The target is a DUF4296 domain-containing protein from a Flammeovirgaceae bacterium.

Target sequence: MRRSFYFIICIIMGCNSSSQPPETLLKEVVMSNILLDVHLLESKINTLGRKGDTSFQIYDHFEKLILEKHGVDSLVYTQSLAYYMEHPSLIENIYTIIIDSLVLRESTIRNN

Starting minibinder sequence: SRRRRRARPLAELSNLLAALAEYDDEIEAYADEVAAANGEGPGKGEPFRNKFLEMYEKVLLSQ

Computed backbone of the complex, before any changes:
Amino acid sequence: MRRSFYFIICIIMGCNSSSQPPETLLKEVVMSNILLDVHLLESKINTLGRKGDTSFQIYDHFEKLILEKHGVDSLVYTQSLAYYMEHPSLIENIYTIIIDSLVLRESTIRNN
Amino acid sequence: SRRRRRARPLAELSNLLAALAEYDDEIEAYADEVAAANGEGPGKGEPFRNKFLEMYEKVLLSQ
């Protein structure tokens, strides 16, 4: 092979199976938009004061609708999330996007 | 810029989420249906946290 590509030996025993991006990695903006909706869902459920089983039923139902809204396959979402969760600088970018979007939404609601 | 200087992203995130969660009547209506089907009365105040918010909290605390 002309380039042994620097698939360096950093795959030492400590590297996990998620060190390489999945082939269909959701872009950071797309992942951020999904997680924004997931966080709003979590926060709303938390305000309802329901029992845990009821809360998980609500979450499970709306998580599926969130993925449908974004046109994202559940496996692609799960694989992308696992990748981002193992890369702290990438997850920090995602949460910066989320916070910026929430600030914009809050401003819009206040102004109608 | 002062808001950024305070450097409490988790607290800022939680406050924004709480404020905006009040605007989702569809979730509340579905939740009432599920609670009724499960035989639940008005809530018992049980916190709900998904692992994603816990993960973000851990990232922030680890710096």
């Amino acid at each position: 092979m002309r380039r042994s590509f620097y698939f360096i030996i950093c795959i030492i025993m400590g590297c996990n199976s998620s060190s390489q991006p999945p082939e269909t990695l959701l872009k950071e903006v797309v992942m951020s938009n999904i997680l924004l909706d997931v966080h709003l869902l979590e926060s709303k459920i938390n305000t309802l004061g329901r029992k845990g089983d009821t809360s998980f039923q609500i979450y499970d139902h709306f998580e599926k609708l969130i993925l449908e809204k974004h046109g994202v396959d559940s496996l692609v979402y799960t694989q992308s999330l696992a990748y981002y969760m193992e890369h702290p600088s990438l997850i920090e970018n995602i949460y910066t996007i989320i916070i910026d979007s929430l600030v914009l939404r809050e401003s819009t609601i206040r102004n109608n | 810029s002062r808001r950024r200087r305070r450097a409490r992203p988790l607290a800022e995130l939680s406050n924004l989420l709480a404020a905006l969660a009040e605007y989702d009547d569809e979730i509340e209506a579905y939740a009432d249906e599920v609670a009724a089907a499960n035989g639940e009365g008005p809530g018992k105040g049980e916190p709900f946290r998904n692992k994603f918010l816990e993960m973000y909290e851990k990232v922030l605390l680890s710096q």

Nothing here is measured: all structures and outcomes are computed predictions.

## Trial 1: Asp32Gln

Asp32, in the binder's second helix, forms a salt bridge with target Arg50. Is Asp32Gln a predicted upgrade?

No, more of a sidegrade, so the starting design remains the template, the best design so far. The neutral glutamine only grazes Arg50, suggesting that this salt bridge contributes little.

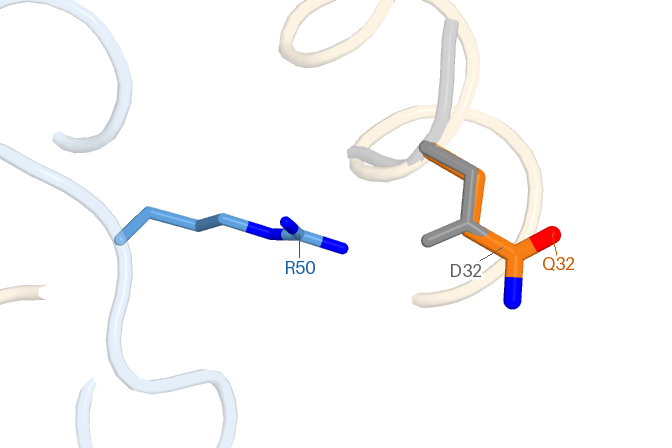
Asp32Gln beside target Arg50, with the old side chain gray, the new one orange and the target blue. These views use one predicted model apiece and draw its polar contacts as dashes; the text follows the consensus of the predictions, so the two can differ.

## Trial 2: Glu12Arg, Leu20Gln and Glu40Asp

In the binder's first helix, Glu12 grazes target Ile99 and Val103, while Leu20 rests against target Leu40, Leu102, Arg105, Glu106 and Ile109. Binder loop residue Glu40 hydrogen-bonds to target Thr54 and the Lys51 backbone. If the template acquires Glu12Arg, Leu20Gln and Glu40Asp, which way does predicted binding move?

Probably nowhere, and the template stays. Arg12 remains peripheral, Gln20 trades some packing for a hydrogen bond to the target's Leu102 backbone, and Asp40 keeps the Thr54 bond. The effects may be small or may cancel.

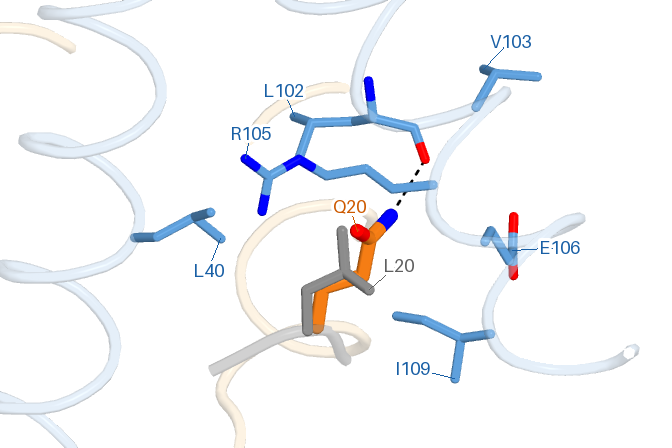
Leu20Gln among target Leu40, Leu102, Arg105, Glu106 and Ile109.

## Trial 3: Phe48Glu

Binder loop residue Phe48 nestles among target Glu42, Ile45, Asn46, Ser55, Phe56 and Tyr59. Does the Phe48Glu variant outperform the template in modelled binding?

No, it underperforms. Glutamate retains only a faint contact with Asn46. A negative charge probably suits this partly hydrophobic pocket poorly, especially with Glu42 nearby.

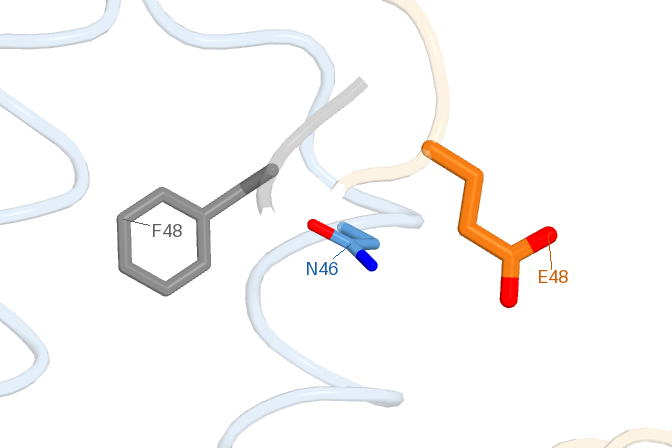
Phe48Glu near target Asn46, with the old binder overlaid on the new pose.

## Trial 4: Pro42Phe

Pro42, in the same binder loop, only brushes target Arg50. What does Pro42Phe do to target engagement?

Far weaker engagement is predicted. The variant cannot be placed reliably on the target, so contacts offer no explanation. Proline's constrained backbone may help shape the loop.

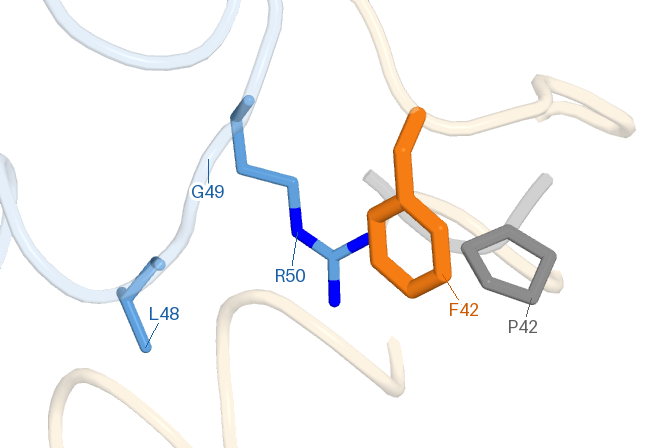
Pro42Phe overlaid on the earlier pose, near target Leu48, Gly49 and Arg50.

## Trial 5: Phe52Val

Phe52, in the binder's third helix, lies against target Val38, His39 and Leu81. Might the Phe52Val variant be expected to bind more poorly?

No; it is predicted to bind better and becomes the template. Valine keeps His39 and Leu81, while binder Met55 gains target Leu81 and binder Val59 gains target Met85, although some packing elsewhere is lost. The smaller side chain may let this helix settle more comfortably.

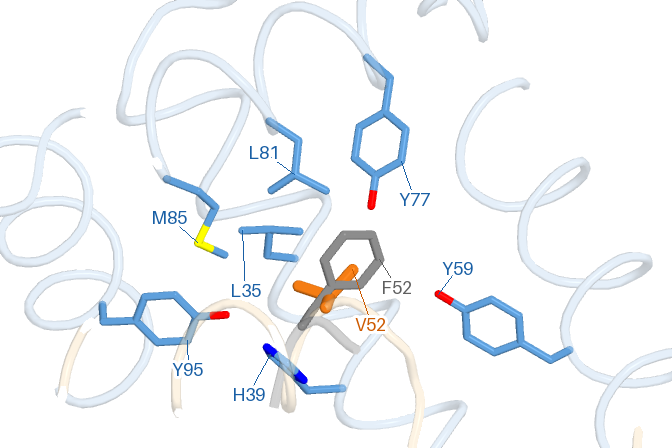
Phe52Val among target Leu35, His39, Tyr59, Leu81 and Met85.

## Trial 6: Asn50Gln

Binder Asn50 sits just before the third helix, against target Glu42. Is Asn50Gln an upgrade?

No, it is a large predicted downgrade, with no dependable placement to inspect. Glutamine keeps the amide but adds a carbon, so this spot may be sensitive to side-chain length.

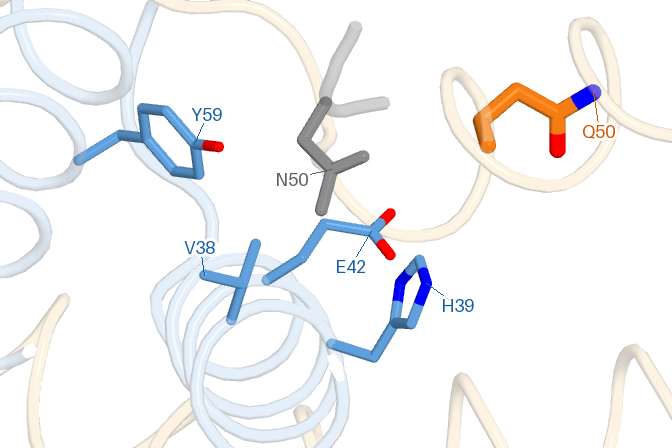
Asn50Gln overlaid on the earlier pose, near target Val38, His39, Glu42 and Tyr59.

## Trial 7: Lys51Pro

Lys51, at the start of the binder's third helix, makes no lasting target contact. If the template acquires Lys51Pro, which way does predicted binding move?

Upward, most likely, and the substitution is kept. Proline meets target Glu42 and Tyr59, binder Val52 reaches target Val38, and the backbone of binder Leu53 hydrogen-bonds to Glu42. Proline often suits a helix's first turn and may steady this junction.

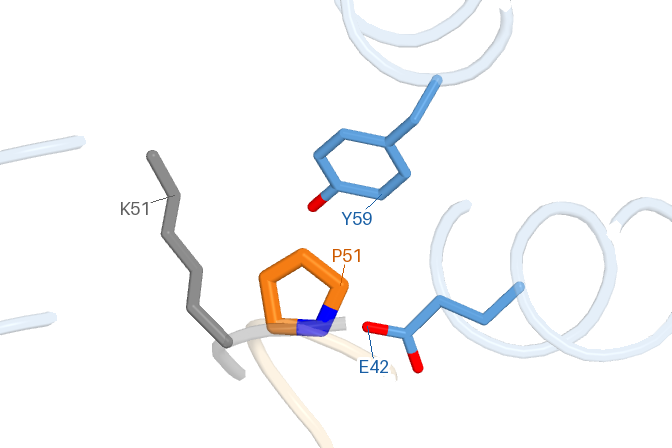
Lys51Pro beside target Glu42 and Tyr59.

## Trial 8: Leu17Ala

Leu17, in the binder's first helix, contacts target His39, Leu40 and Leu102, and its backbone hydrogen-bonds to target Ser43. Does the Leu17Ala variant outperform the template in computed binding?

No, it underperforms. Alanine hardly reaches these residues, and its methyl group probably leaves empty the space that leucine fills.

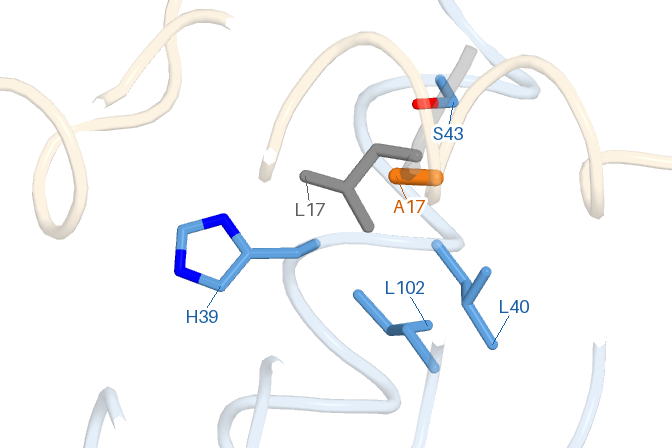
Leu17Ala among target His39, Leu40, Ser43 and Leu102.

## Trial 9: Val52Ala

Binder Val52 now touches target Val38, His39 and Leu81, with a backbone hydrogen bond to target Glu42. What follows from Val52Ala for target engagement?

Weaker engagement is expected. The backbone bond survives, but the side-chain packing disappears. Shrinking this position seems to help only while it still reaches the target.

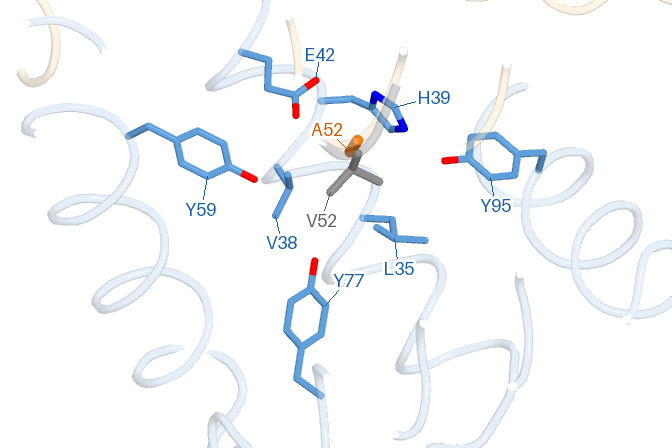
Val52Ala among target Leu35, Val38, His39 and Glu42.

## Trial 10: Val52Tyr

The template still holds Val52 against target Val38, His39 and Leu81. Might the Val52Tyr variant be expected to bind more poorly?

Yes, far poorer binding is expected. Tyrosine keeps only Leu81, binder Pro51 loses target Glu42 and Tyr59, and binder Leu53 loses its backbone bond to Glu42. The bulky, polar-tipped ring probably displaces the start of the helix, consistent with valine also beating phenylalanine.

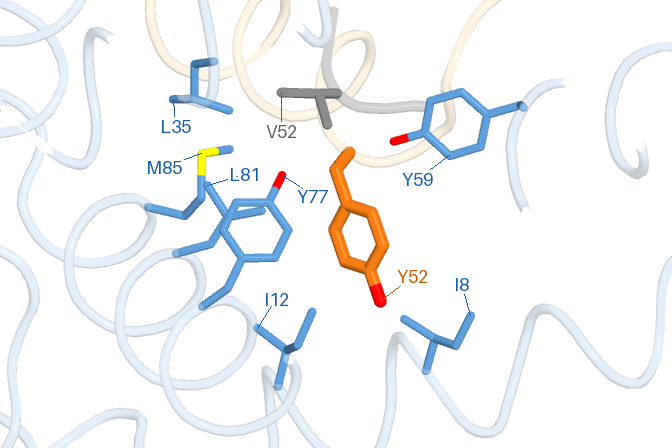
Val52Tyr among target Leu35, Tyr59, Tyr77, Leu81 and Met85.

## Trial 11: Phe48Thr

Binder Phe48 fills the space between target Glu42, Ile45, Asn46, Ser55 and Tyr59. Is Phe48Thr an upgrade?

No, a predicted downgrade. Threonine contacts only Asn46. Since this neutral residue and glutamate both fall short, losing the large ring probably matters regardless of charge.

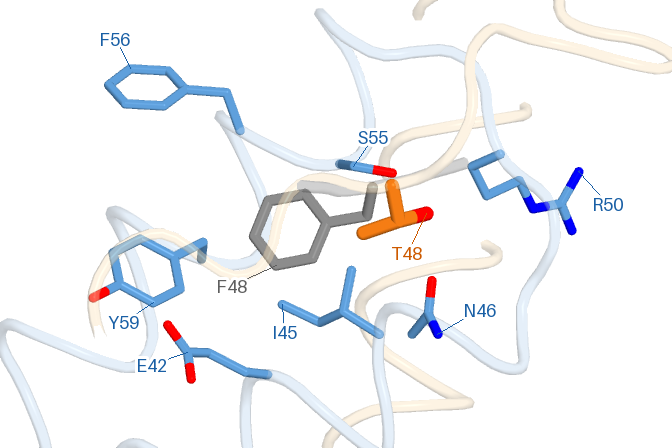
Phe48Thr among target Glu42, Ile45, Asn46, Ser55 and Tyr59.

## Trial 12: Pro9Arg, Glu12Arg and Lys44Ser

In the binder's first helix, Pro9 skims target Ile99 and Glu12 leans on it. Binder loop residue Lys44 grazes target Gly49. If the template acquires Pro9Arg, Glu12Arg and Lys44Ser, where does modelled binding go?

Upward, most likely, and all three are carried forward. Arg9 lies against Ile99, Arg12 has no stable contact, and Ser44 still grazes Gly49. Binder Arg6 gains target Ile99 and binder Leu10 gains target His39 and Tyr95, while binder Leu13 and Leu16 lose some packing. Removing a proline inside the helix may let it reseat, but no substitution can be credited alone.

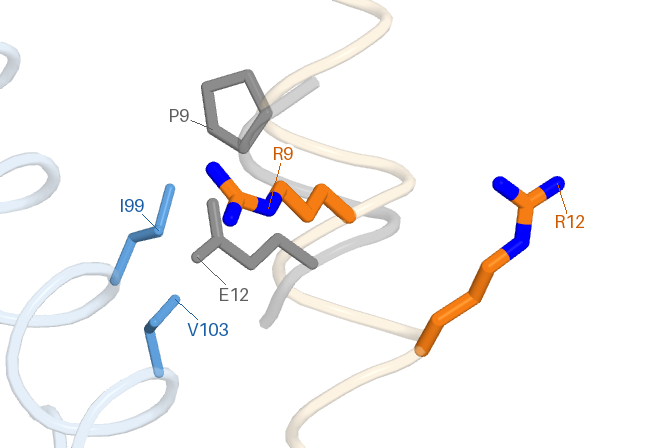
Pro9Arg and Glu12Arg near target Ile99 and Val103, with the old binder overlaid on the new pose.

## Trial 13: Pro51Leu, Val52Leu and Tyr56Ile

In the binder's third helix, Pro51 meets target Glu42 and Tyr59, Val52 meets target Val38 and His39, and Tyr56 meets target Ile91 and Tyr95. Does a variant with Pro51Leu, Val52Leu and Tyr56Ile outperform the template?

No, it is predicted to underperform by a wide margin. Leu51 only brushes Glu42, Leu52 loses Val38, and Ile56 loses Ile91. Binder Arg6 and Arg9 also leave target Ile99. All the replacements are hydrophobic, so shape seems to matter, though their effects cannot be separated.

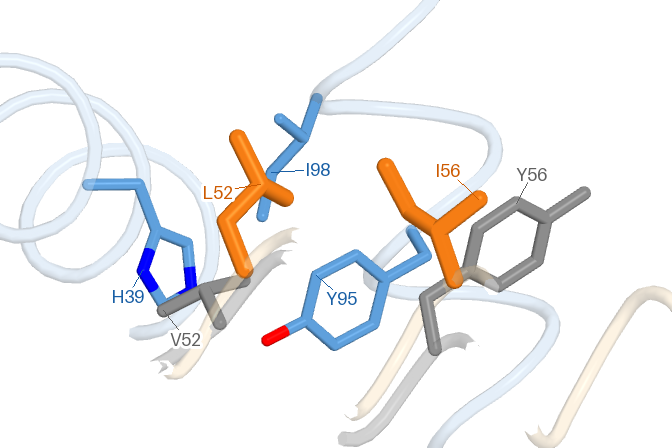
Val52Leu and Tyr56Ile near target His39, Tyr95 and Ile98, with the old binder overlaid on the new pose.

## Trial 14: Glu40Asp

Binder Glu40 lies along target Lys51, hydrogen-bonding to its backbone and to target Thr54. What does Glu40Asp alone mean for engagement?

No real change is predicted, and the template keeps glutamate. The shorter aspartate still touches Lys51 and bonds to Thr54, so the lost backbone bond appears dispensable.

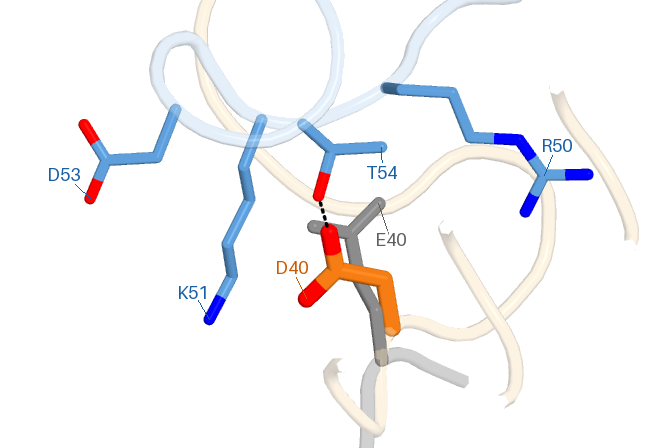
Glu40Asp beside target Arg50, Lys51, Asp53 and Thr54.

## Trial 15: Met55Glu

Met55, in the binder's third helix, rests on target Leu81 and Met85. Might the Met55Glu variant be expected to bind more poorly?

Yes, much poorer binding is expected. Glutamate keeps Met85 but loses Leu81, and contacts along the binder's first helix rearrange. Pressing a charge against this nonpolar patch is probably costly, because the patch cannot replace the water that a carboxylate sheds.

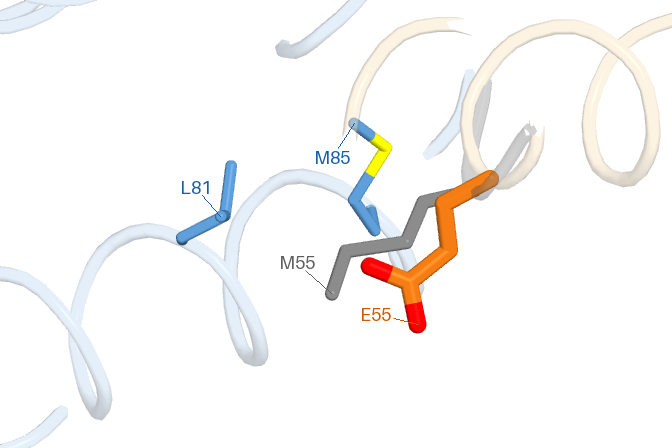
Met55Glu beside target Leu81 and Met85.

## Trial 16: Leu13Ile, Leu20Ile and Glu26Gln

In the binder's first helix, Leu13 contacts target Leu102 and Glu106, and Leu20 contacts target Arg105 and Ile109. In its second, Glu26 touches target Phe62. Are Leu13Ile, Leu20Ile and Glu26Gln together an upgrade?

No, a predicted downgrade. Ile13 shifts to target Tyr95 and Ile99, Ile20 adds target Leu40, Leu102 and Glu106, and Gln26 scarcely reaches Phe62. Binder Arg6 loses target Glu92, Thr96 and Ile99. Isoleucine, branched nearer the backbone, may seat the helix less favorably, but the cause is not isolated.

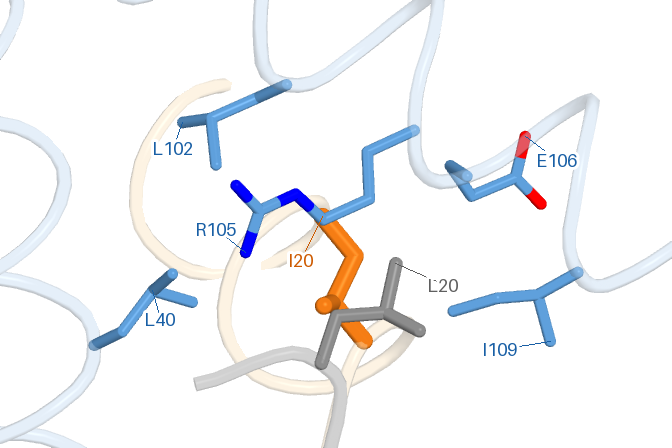
Leu20Ile among target Leu40, Leu102, Arg105, Glu106 and Ile109, with the old binder overlaid on the new pose.

## The resulting design

The best design is the template from trial 12, carrying Pro9Arg, Glu12Arg, Lys44Ser, Lys51Pro and Phe52Val. It is predicted to bind far better than the start, with a confidently modelled interface.

Final sequence: SRRRRRARRLARLSNLLAALAEYDDEIEAYADEVAAANGEGPGSGEPFRNPVLEMYEKVLLSQ

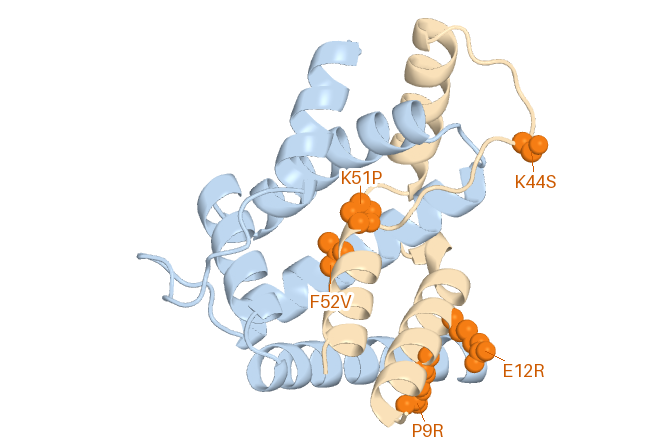
The final complex, with the target pale blue, the binder pale orange and side chains that differ from the start as orange spheres.

The predictions favor a binder with well-fitted nonpolar side chains: aromatic Phe48 beside target Ile45 and Tyr59, compact Val52 against target Val38 and His39, Met55 on target Leu81 and Met85, and Leu17 against target Leu102. They also favor binder Pro42, Asn50 and Pro51, perhaps for shaping the loop and its entry into the third helix. Binder Arg9, Arg12 and Ser44 are supported only as a group, while positions 32 and 40 tolerate the conservative polar substitutions tried.

The predictions disfavor shrinking binder positions 17 or 48, placing glutamate at 48 or 55, putting phenylalanine at 42, and lengthening Asn50. At position 52, they prefer valine to both tiny alanine and the bulky aromatic rings.